Client: What surface does this nanobody cover on its target, a DUF2799 domain-containing protein from Dickeya?

Consultant: A mostly helical patch with adjoining loops, mixing aromatic, small and charged residues. All structures and binding outcomes here are computed, not measured.

Client: The target sequence is: MTKVMVLTALILSLTGCQTAPDITCNNDGNRFWYEAGYNDATSGAIVKDNETLSEWSGRPEIDRHAYLAGYRAGQMELCHTDTLANWGSSGKPFPSGCDSVQDTEKLRKIWQSAIDQTHISAKS

The starting nanobody, numbered sequentially rather than by an antibody scheme, is: QVQLQESGGGLVQAGGSLRLSCAASGSTSRIFVMGWYRQAPGKEREFVAGIYNPGYTNYADSVKGRFTISRDNDTVYLQMNSLKPEDTAVYYCAASKRMVRISGLDYDYWGQGTQVTVSS

Folding the sequences together gives this model.
Amino acid sequence: MTKVMVLTALILSLTGCQTAPDITCNNDGNRFWYEAGYNDATSGAIVKDNETLSEWSGRPEIDRHAYLAGYRAGQMELCHTDTLANWGSSGKPFPSGCDSVQDTEKLRKIWQSAIDQTHISAKS
Amino acid sequence: QVQLQESGGGLVQAGGSLRLSCAASGSTSRIFVMGWYRQAPGKEREFVAGIYNPGYTNYADSVKGRFTISRDNDTVYLQMNSLKPEDTAVYYCAASKRMVRISGLDYDYWGQGTQVTVSS
Repeated sequence: MTKVMVLTALILSLTGCQTAPDITCNNDGNRFWYEAGYNDATSGAIVKDNETLSEWSGRPEIDRHAYLAGYRAGQMELCHTDTLANWGSSGKPFPSGCDSVQDTEKLRKIWQSAIDQTHISAKS
Repeated sequence: QVQLQESGGGLVQAGGSLRLSCAASGSTSRIFVMGWYRQAPGKEREFVAGIYNPGYTNYADSVKGRFTISRDNDTVYLQMNSLKPEDTAVYYCAASKRMVRISGLDYDYWGQGTQVTVSS
């Protein structure tokens, strides 16, 4: 049970251990890039190229596969009718990650309807 | 909306130590990066240290080896050792839910600042 003690200590302790069920504890780079992609997608940002990822993180090596996996997971979470209605009601531009999903036309209509309500409010 | 509150500033003699804390409140569930900046009178705000989830860190060259950033959930800390008079500044906590430029001012949320004064 030495693994269990080490895992508990590491997040304490390493993640493959306690908090990241699919990622090993000694692969913090994979988890970092996955979360970077997830956060970019759910923030409505366009996917970043490797030069931008390196510059913004201050790290010369990029795990692009992990970044894209996270980005896709964020797309799956963000690109829904109720989420995009709220997005539009907040006045935010249509998220770049939702341009490439299968239902993008439906989602854009939902978002557009909500954003138009903010224009009506602004005219008063 | 995320609110940031710094604490732990004060007056200390050169060579001494201080530990700053910054607590995030509000909608904090997806804070990706937190950082510390400082601004001395008559100078531009400058990057001190940043910490990404899950714990990757970066430091300004001027503080490497003396300052340590750490994070516990929604609270970020800055342990400042071997303090010098040139470390005197208002220290600001910053946070973002997205990837931001490490040395830029792109952070979405900022605290009110806490004064650190190092006397010679």

What does V100I in CDR3 do?

Consultant: It is predicted to strengthen binding and becomes the baseline. The starting design has no reliable placement, while this one settles with Ile100 grazing target Trp56. So light a contact hardly explains the gain.

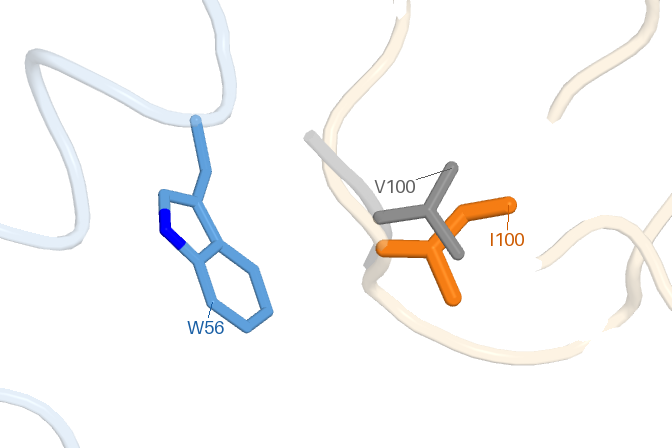
V100I beside target Trp56, with the old side chain gray, the new one orange and target residues blue. The close-ups each come from a single predicted structure, whose polar contacts are dashed; the text goes by what most predictions agree on, which may be fewer bonds.

Client: And Y52W in CDR2?

Consultant: Predicted affinity is far lower. Tyr52 rests against target Phe32 and Ser57 and hydrogen-bonds to the backbone of target Trp56. With tryptophan the placement becomes uncertain, perhaps because this baseline cannot accommodate the larger ring.

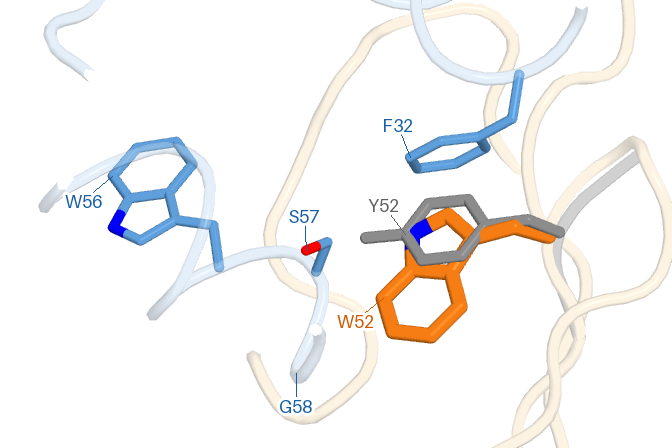
Y52W overlaid on the baseline pose, with target Phe32, Trp56 and Ser57.

Client: What about P54F, also in CDR2?

Consultant: It is expected to reduce affinity sharply. Pro54 lies against target Arg31 and Phe32, whereas the variant finds no convincing fit. Phenylalanine adds bulk and removes proline's backbone restraint, and either could matter.

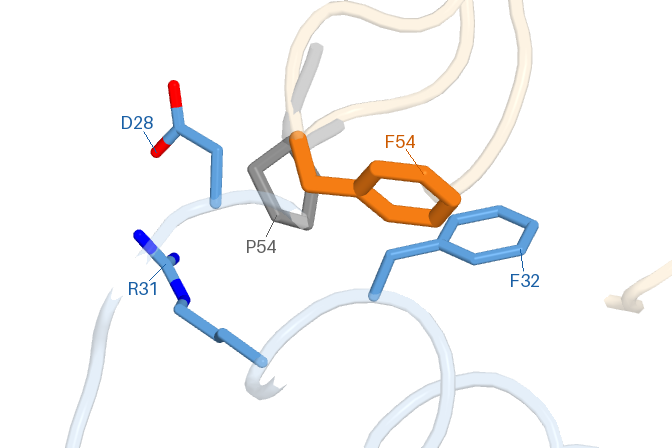
P54F overlaid on the baseline pose, with target Arg31 and Phe32.

Client: And P54S?

Consultant: That is predicted to weaken binding greatly, again leaving the placement unresolved. Since both small and large replacements lose, proline's rigid ring probably shapes the loop against those target residues.

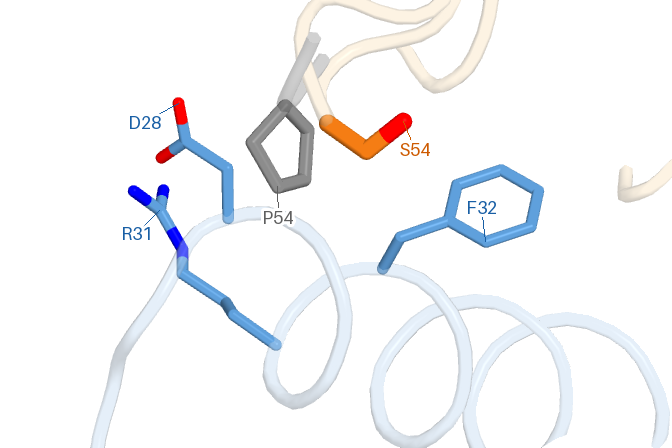
P54S overlaid on the baseline pose, with target Arg31 and Phe32.

Client: How does R101Y in CDR3 fare?

Consultant: It is predicted to destabilize the complex severely. Arg101 forms a salt bridge with target Glu55 and leans on target Trp56. Tyrosine cannot supply that charge pairing, and no dependable arrangement emerges.

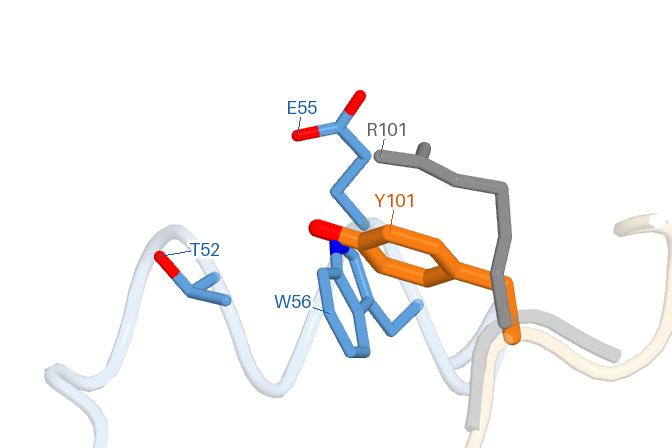
R101Y overlaid on the baseline pose, with target Glu55 and Trp56.

Client: What about R101G?

Consultant: Predicted affinity is much lower, with no settled position on the target. Glycine gives up the side chain behind both contacts and may also loosen the loop.

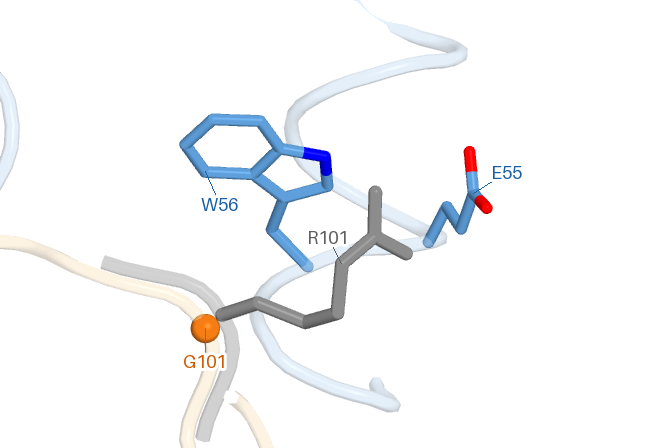
R101G overlaid on the baseline pose, with target Glu55 and Trp56.

Client: What does Y56S in CDR2 do?

Consultant: It is expected to reduce affinity substantially. Tyr56 spreads across target Gly29, Phe32 and Arg59. Serine is probably too short to cover them, and the docking becomes unreliable.

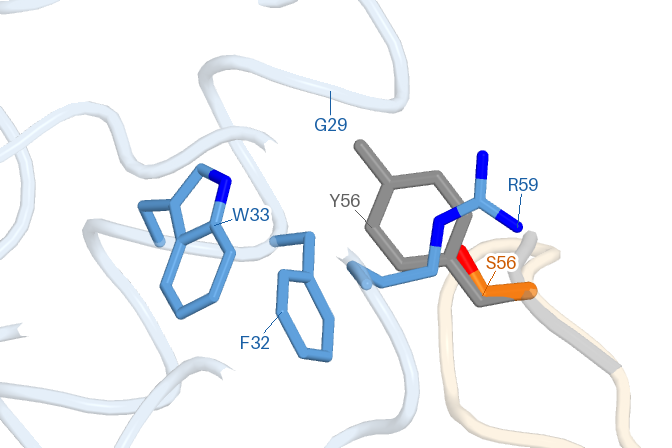
Y56S overlaid on the baseline pose, with target Gly29, Phe32 and Arg59.

Client: And Y56Q?

Consultant: This too is predicted to weaken binding greatly, with no clear fit. Glutamine offers more length and can hydrogen-bond, which suggests that the missing feature is a flat aromatic face.

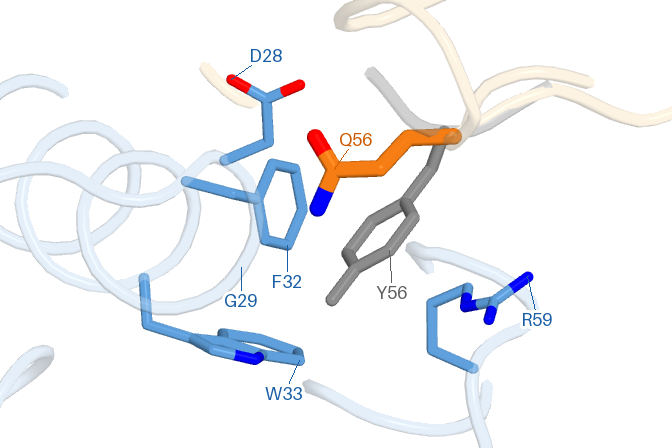
Y56Q overlaid on the baseline pose, with target Gly29, Phe32 and Arg59.

Client: How about Y52F?

Consultant: Predicted affinity is far lower, and the placement is in doubt. Phenylalanine keeps the ring but lacks tyrosine's hydroxyl, so the hydrogen bond to the target's Trp56 backbone probably matters.

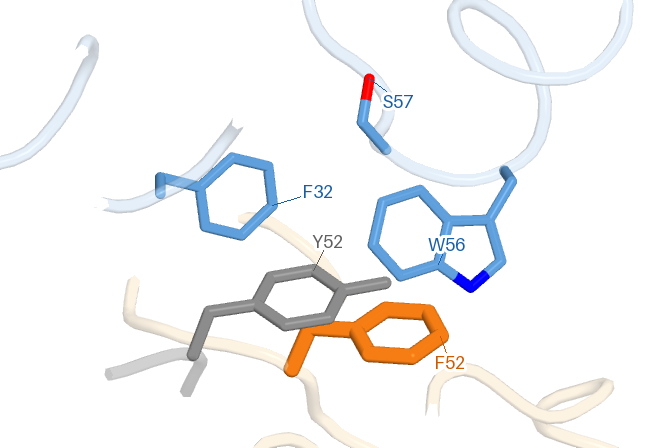
Y52F with target Phe32, Trp56 and Ser57.

Client: What happens with R101L?

Consultant: It is predicted to destabilize the complex markedly, leaving no trustworthy arrangement. Leucine could in principle lie against target Trp56 but cannot pair with target Glu55, so hydrophobic contact alone seems insufficient.

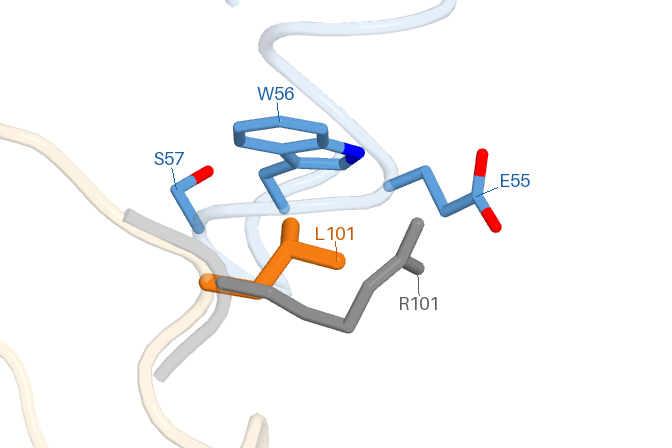
R101L overlaid on the baseline pose, with target Glu55 and Trp56.

Client: And I102T in CDR3?

Consultant: Expect a much lower affinity. Ile102 touches target Ser57, and its backbone hydrogen-bonds to that of target Trp56. Threonine has the same backbone groups, yet the fit becomes uncertain, so the larger nonpolar side chain may help position the loop.

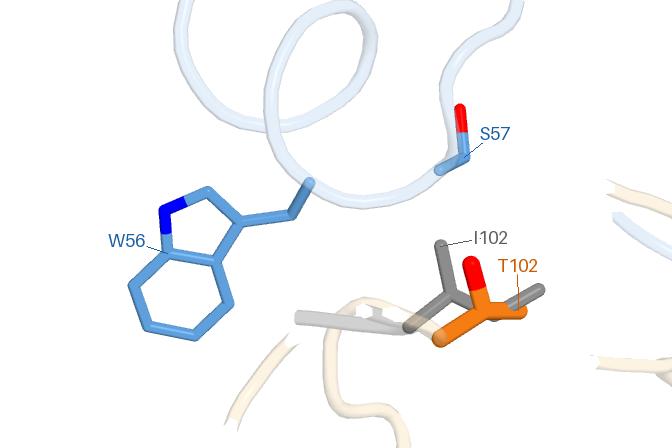
I102T overlaid on the baseline pose, with target Trp56 and Ser57.

Client: What about R30L in CDR1?

Consultant: It is predicted to weaken binding considerably. Arg30 lies against target Tyr38, while the leucine design has no secure placement. Arginine's reach or charge may help, but this contact doesn't fully explain the loss.

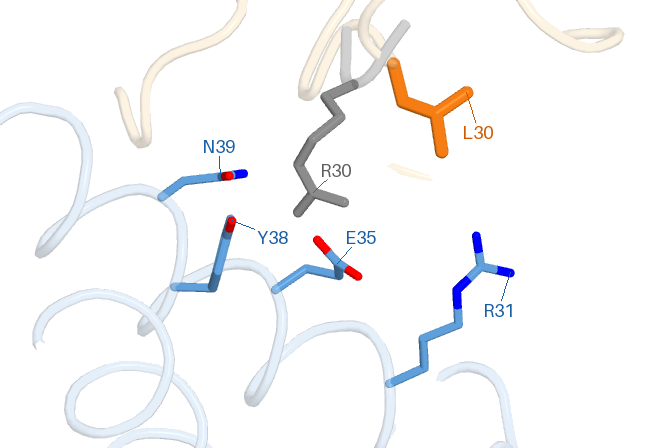
R30L overlaid on the baseline pose, with target Glu35 and Tyr38.

Client: How does M99F in CDR3 fare?

Consultant: It is expected to enhance affinity greatly and joins V100I in the baseline. Met99 contacts target Ala36, Asp40 and Ser57. Phe99 keeps these and adds target Lys48, Leu53 and Trp56, suggesting that the broad ring fills this partly hydrophobic pocket better. Binder Pro54 also gains contact with target Glu35.

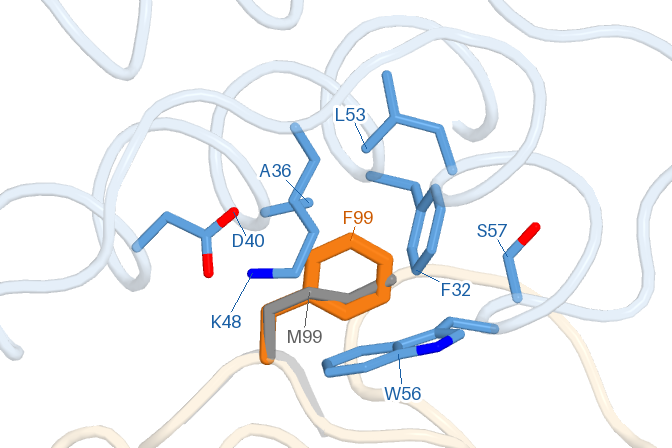
M99F with target Ala36, Asp40, Lys48, Leu53, Trp56 and Ser57.

Client: And F99I from there?

Consultant: Predicted affinity is far lower, with no credible placement. Isoleucine is hydrophobic too, but being shorter and branched, it probably cannot span the pocket from target Ala36 to Leu53 and Trp56.

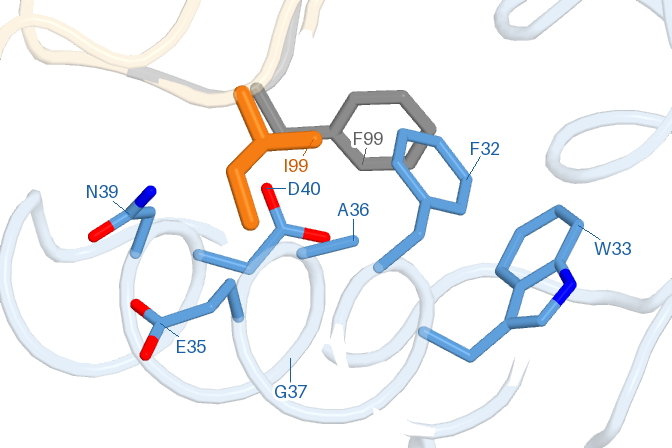
F99I overlaid on the baseline pose, with target Phe32, Ala36 and Asp40.

Client: What does Y52W do on this baseline?

Consultant: Here it is predicted to strengthen binding, and it is carried forward. Trp52 retains the contacts with target Phe32 and Ser57, while the hydrogen bond moves from the target's Trp56 backbone to its Ser57 backbone. Binder Pro54 trades target Arg31 and Glu35 for Phe32. The baseline differs from the earlier attempt only by Phe99, which may anchor the nanobody enough to allow this adjustment.

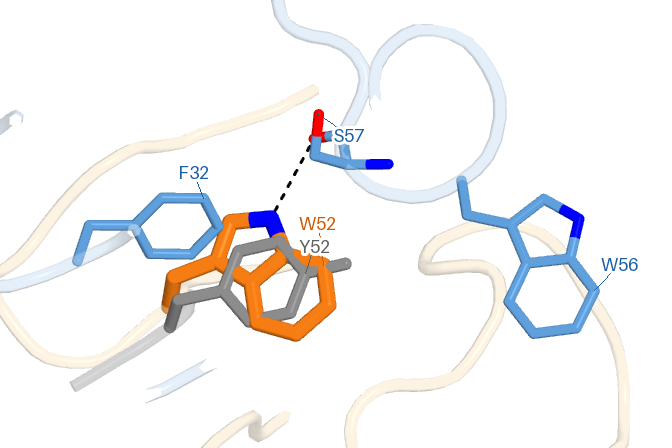
Y52W with target Phe32, Trp56 and Ser57.

Client: And Y56W?

Consultant: Predicted affinity is essentially unchanged, so Tyr56 stays. Both rings cover target Asp28, Gly29, Phe32 and Arg59, but tryptophan lacks the hydrogen bond that tyrosine now makes to the target's Gly29 backbone. Aromatic coverage appears to matter more than that bond.

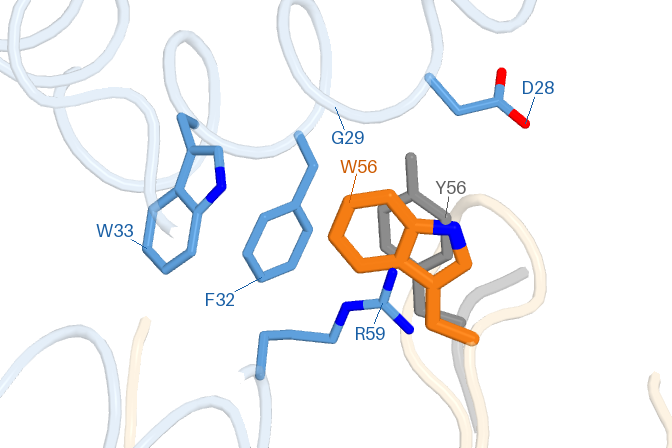
Y56W with target Asp28, Gly29, Phe32 and Arg59.

Client: What about F32W in the binder's CDR1?

Consultant: It is predicted to destabilize the complex substantially. Tryptophan keeps phenylalanine's contacts with target Phe32, Glu35 and Ala36 and adds Asn39. However, binder Arg98 loses touch with target Ser43, and binder Arg101 loses its packing against target Glu55. The extra bulk may displace CDR3.

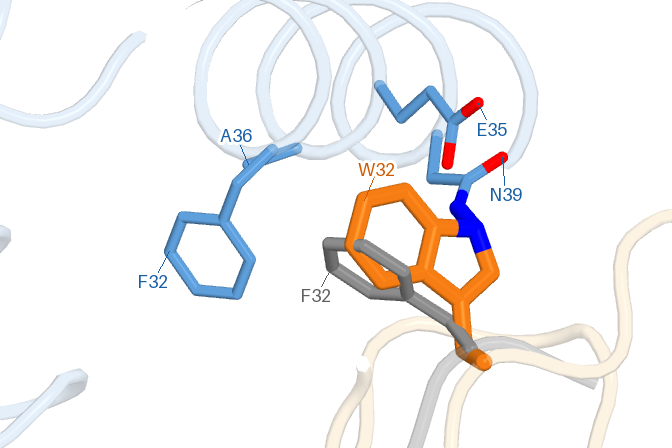
F32W with target Phe32, Glu35, Ala36 and Asn39.

Client: And R101Q?

Consultant: It is expected to reduce affinity sharply, leaving the placement unclear. Arg101 still meets target Glu55 and Trp56 in this baseline. Glutamine is polar but neutral, again pointing to the salt bridge.

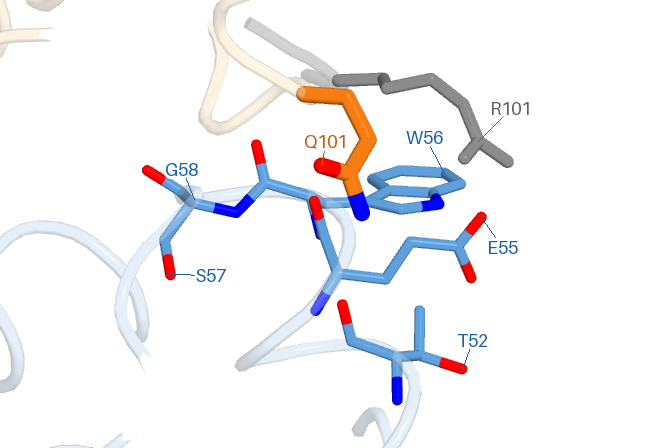
R101Q overlaid on the baseline pose, with target Glu55 and Trp56.

Client: Which design is best overall?

Consultant: Y52W+M99F+V100I, with a confidently modelled interface and far higher predicted affinity than the start. Its sequence is: QVQLQESGGGLVQAGGSLRLSCAASGSTSRIFVMGWYRQAPGKEREFVAGIWNPGYTNYADSVKGRFTISRDNDTVYLQMNSLKPEDTAVYYCAASKRFIRISGLDYDYWGQGTQVTVSS

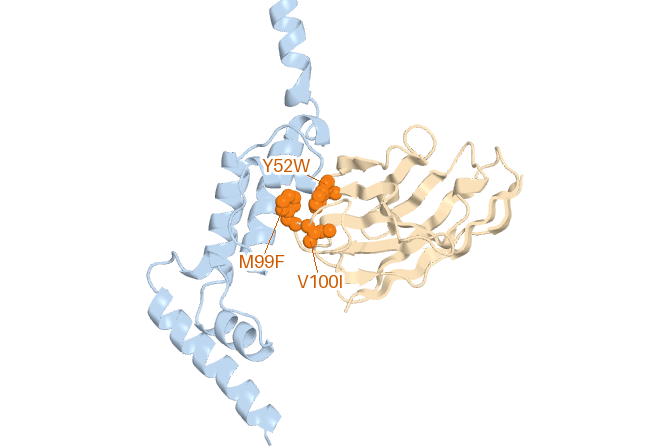
The final complex, with the target pale blue, the binder pale orange and the changed side chains as orange spheres.

Client: So what does this target want from a binder?

Consultant: In CDR3, the predictions favor Phe99 filling the pocket by target Leu53 and Trp56, positively charged Arg101 pairing with target Glu55, and isoleucines at 100 and 102, the latter bonding through its backbone to target Trp56. Binder Arg98 touches target Ser43, and the binder's Lys97 backbone bonds to target Asn39, though neither is varied.

Around target Phe32, they favor phenylalanine at binder position 32, proline at 54, tyrosine or tryptophan at 56, and a hydrogen-bonding aromatic at 52, where tryptophan helps only with Phe99 present. They argue against neutral residues at 101, isoleucine at 99, threonine at 102, small or flexible polar residues at 56, phenylalanine at 52, extra bulk at 32 and leucine at 30.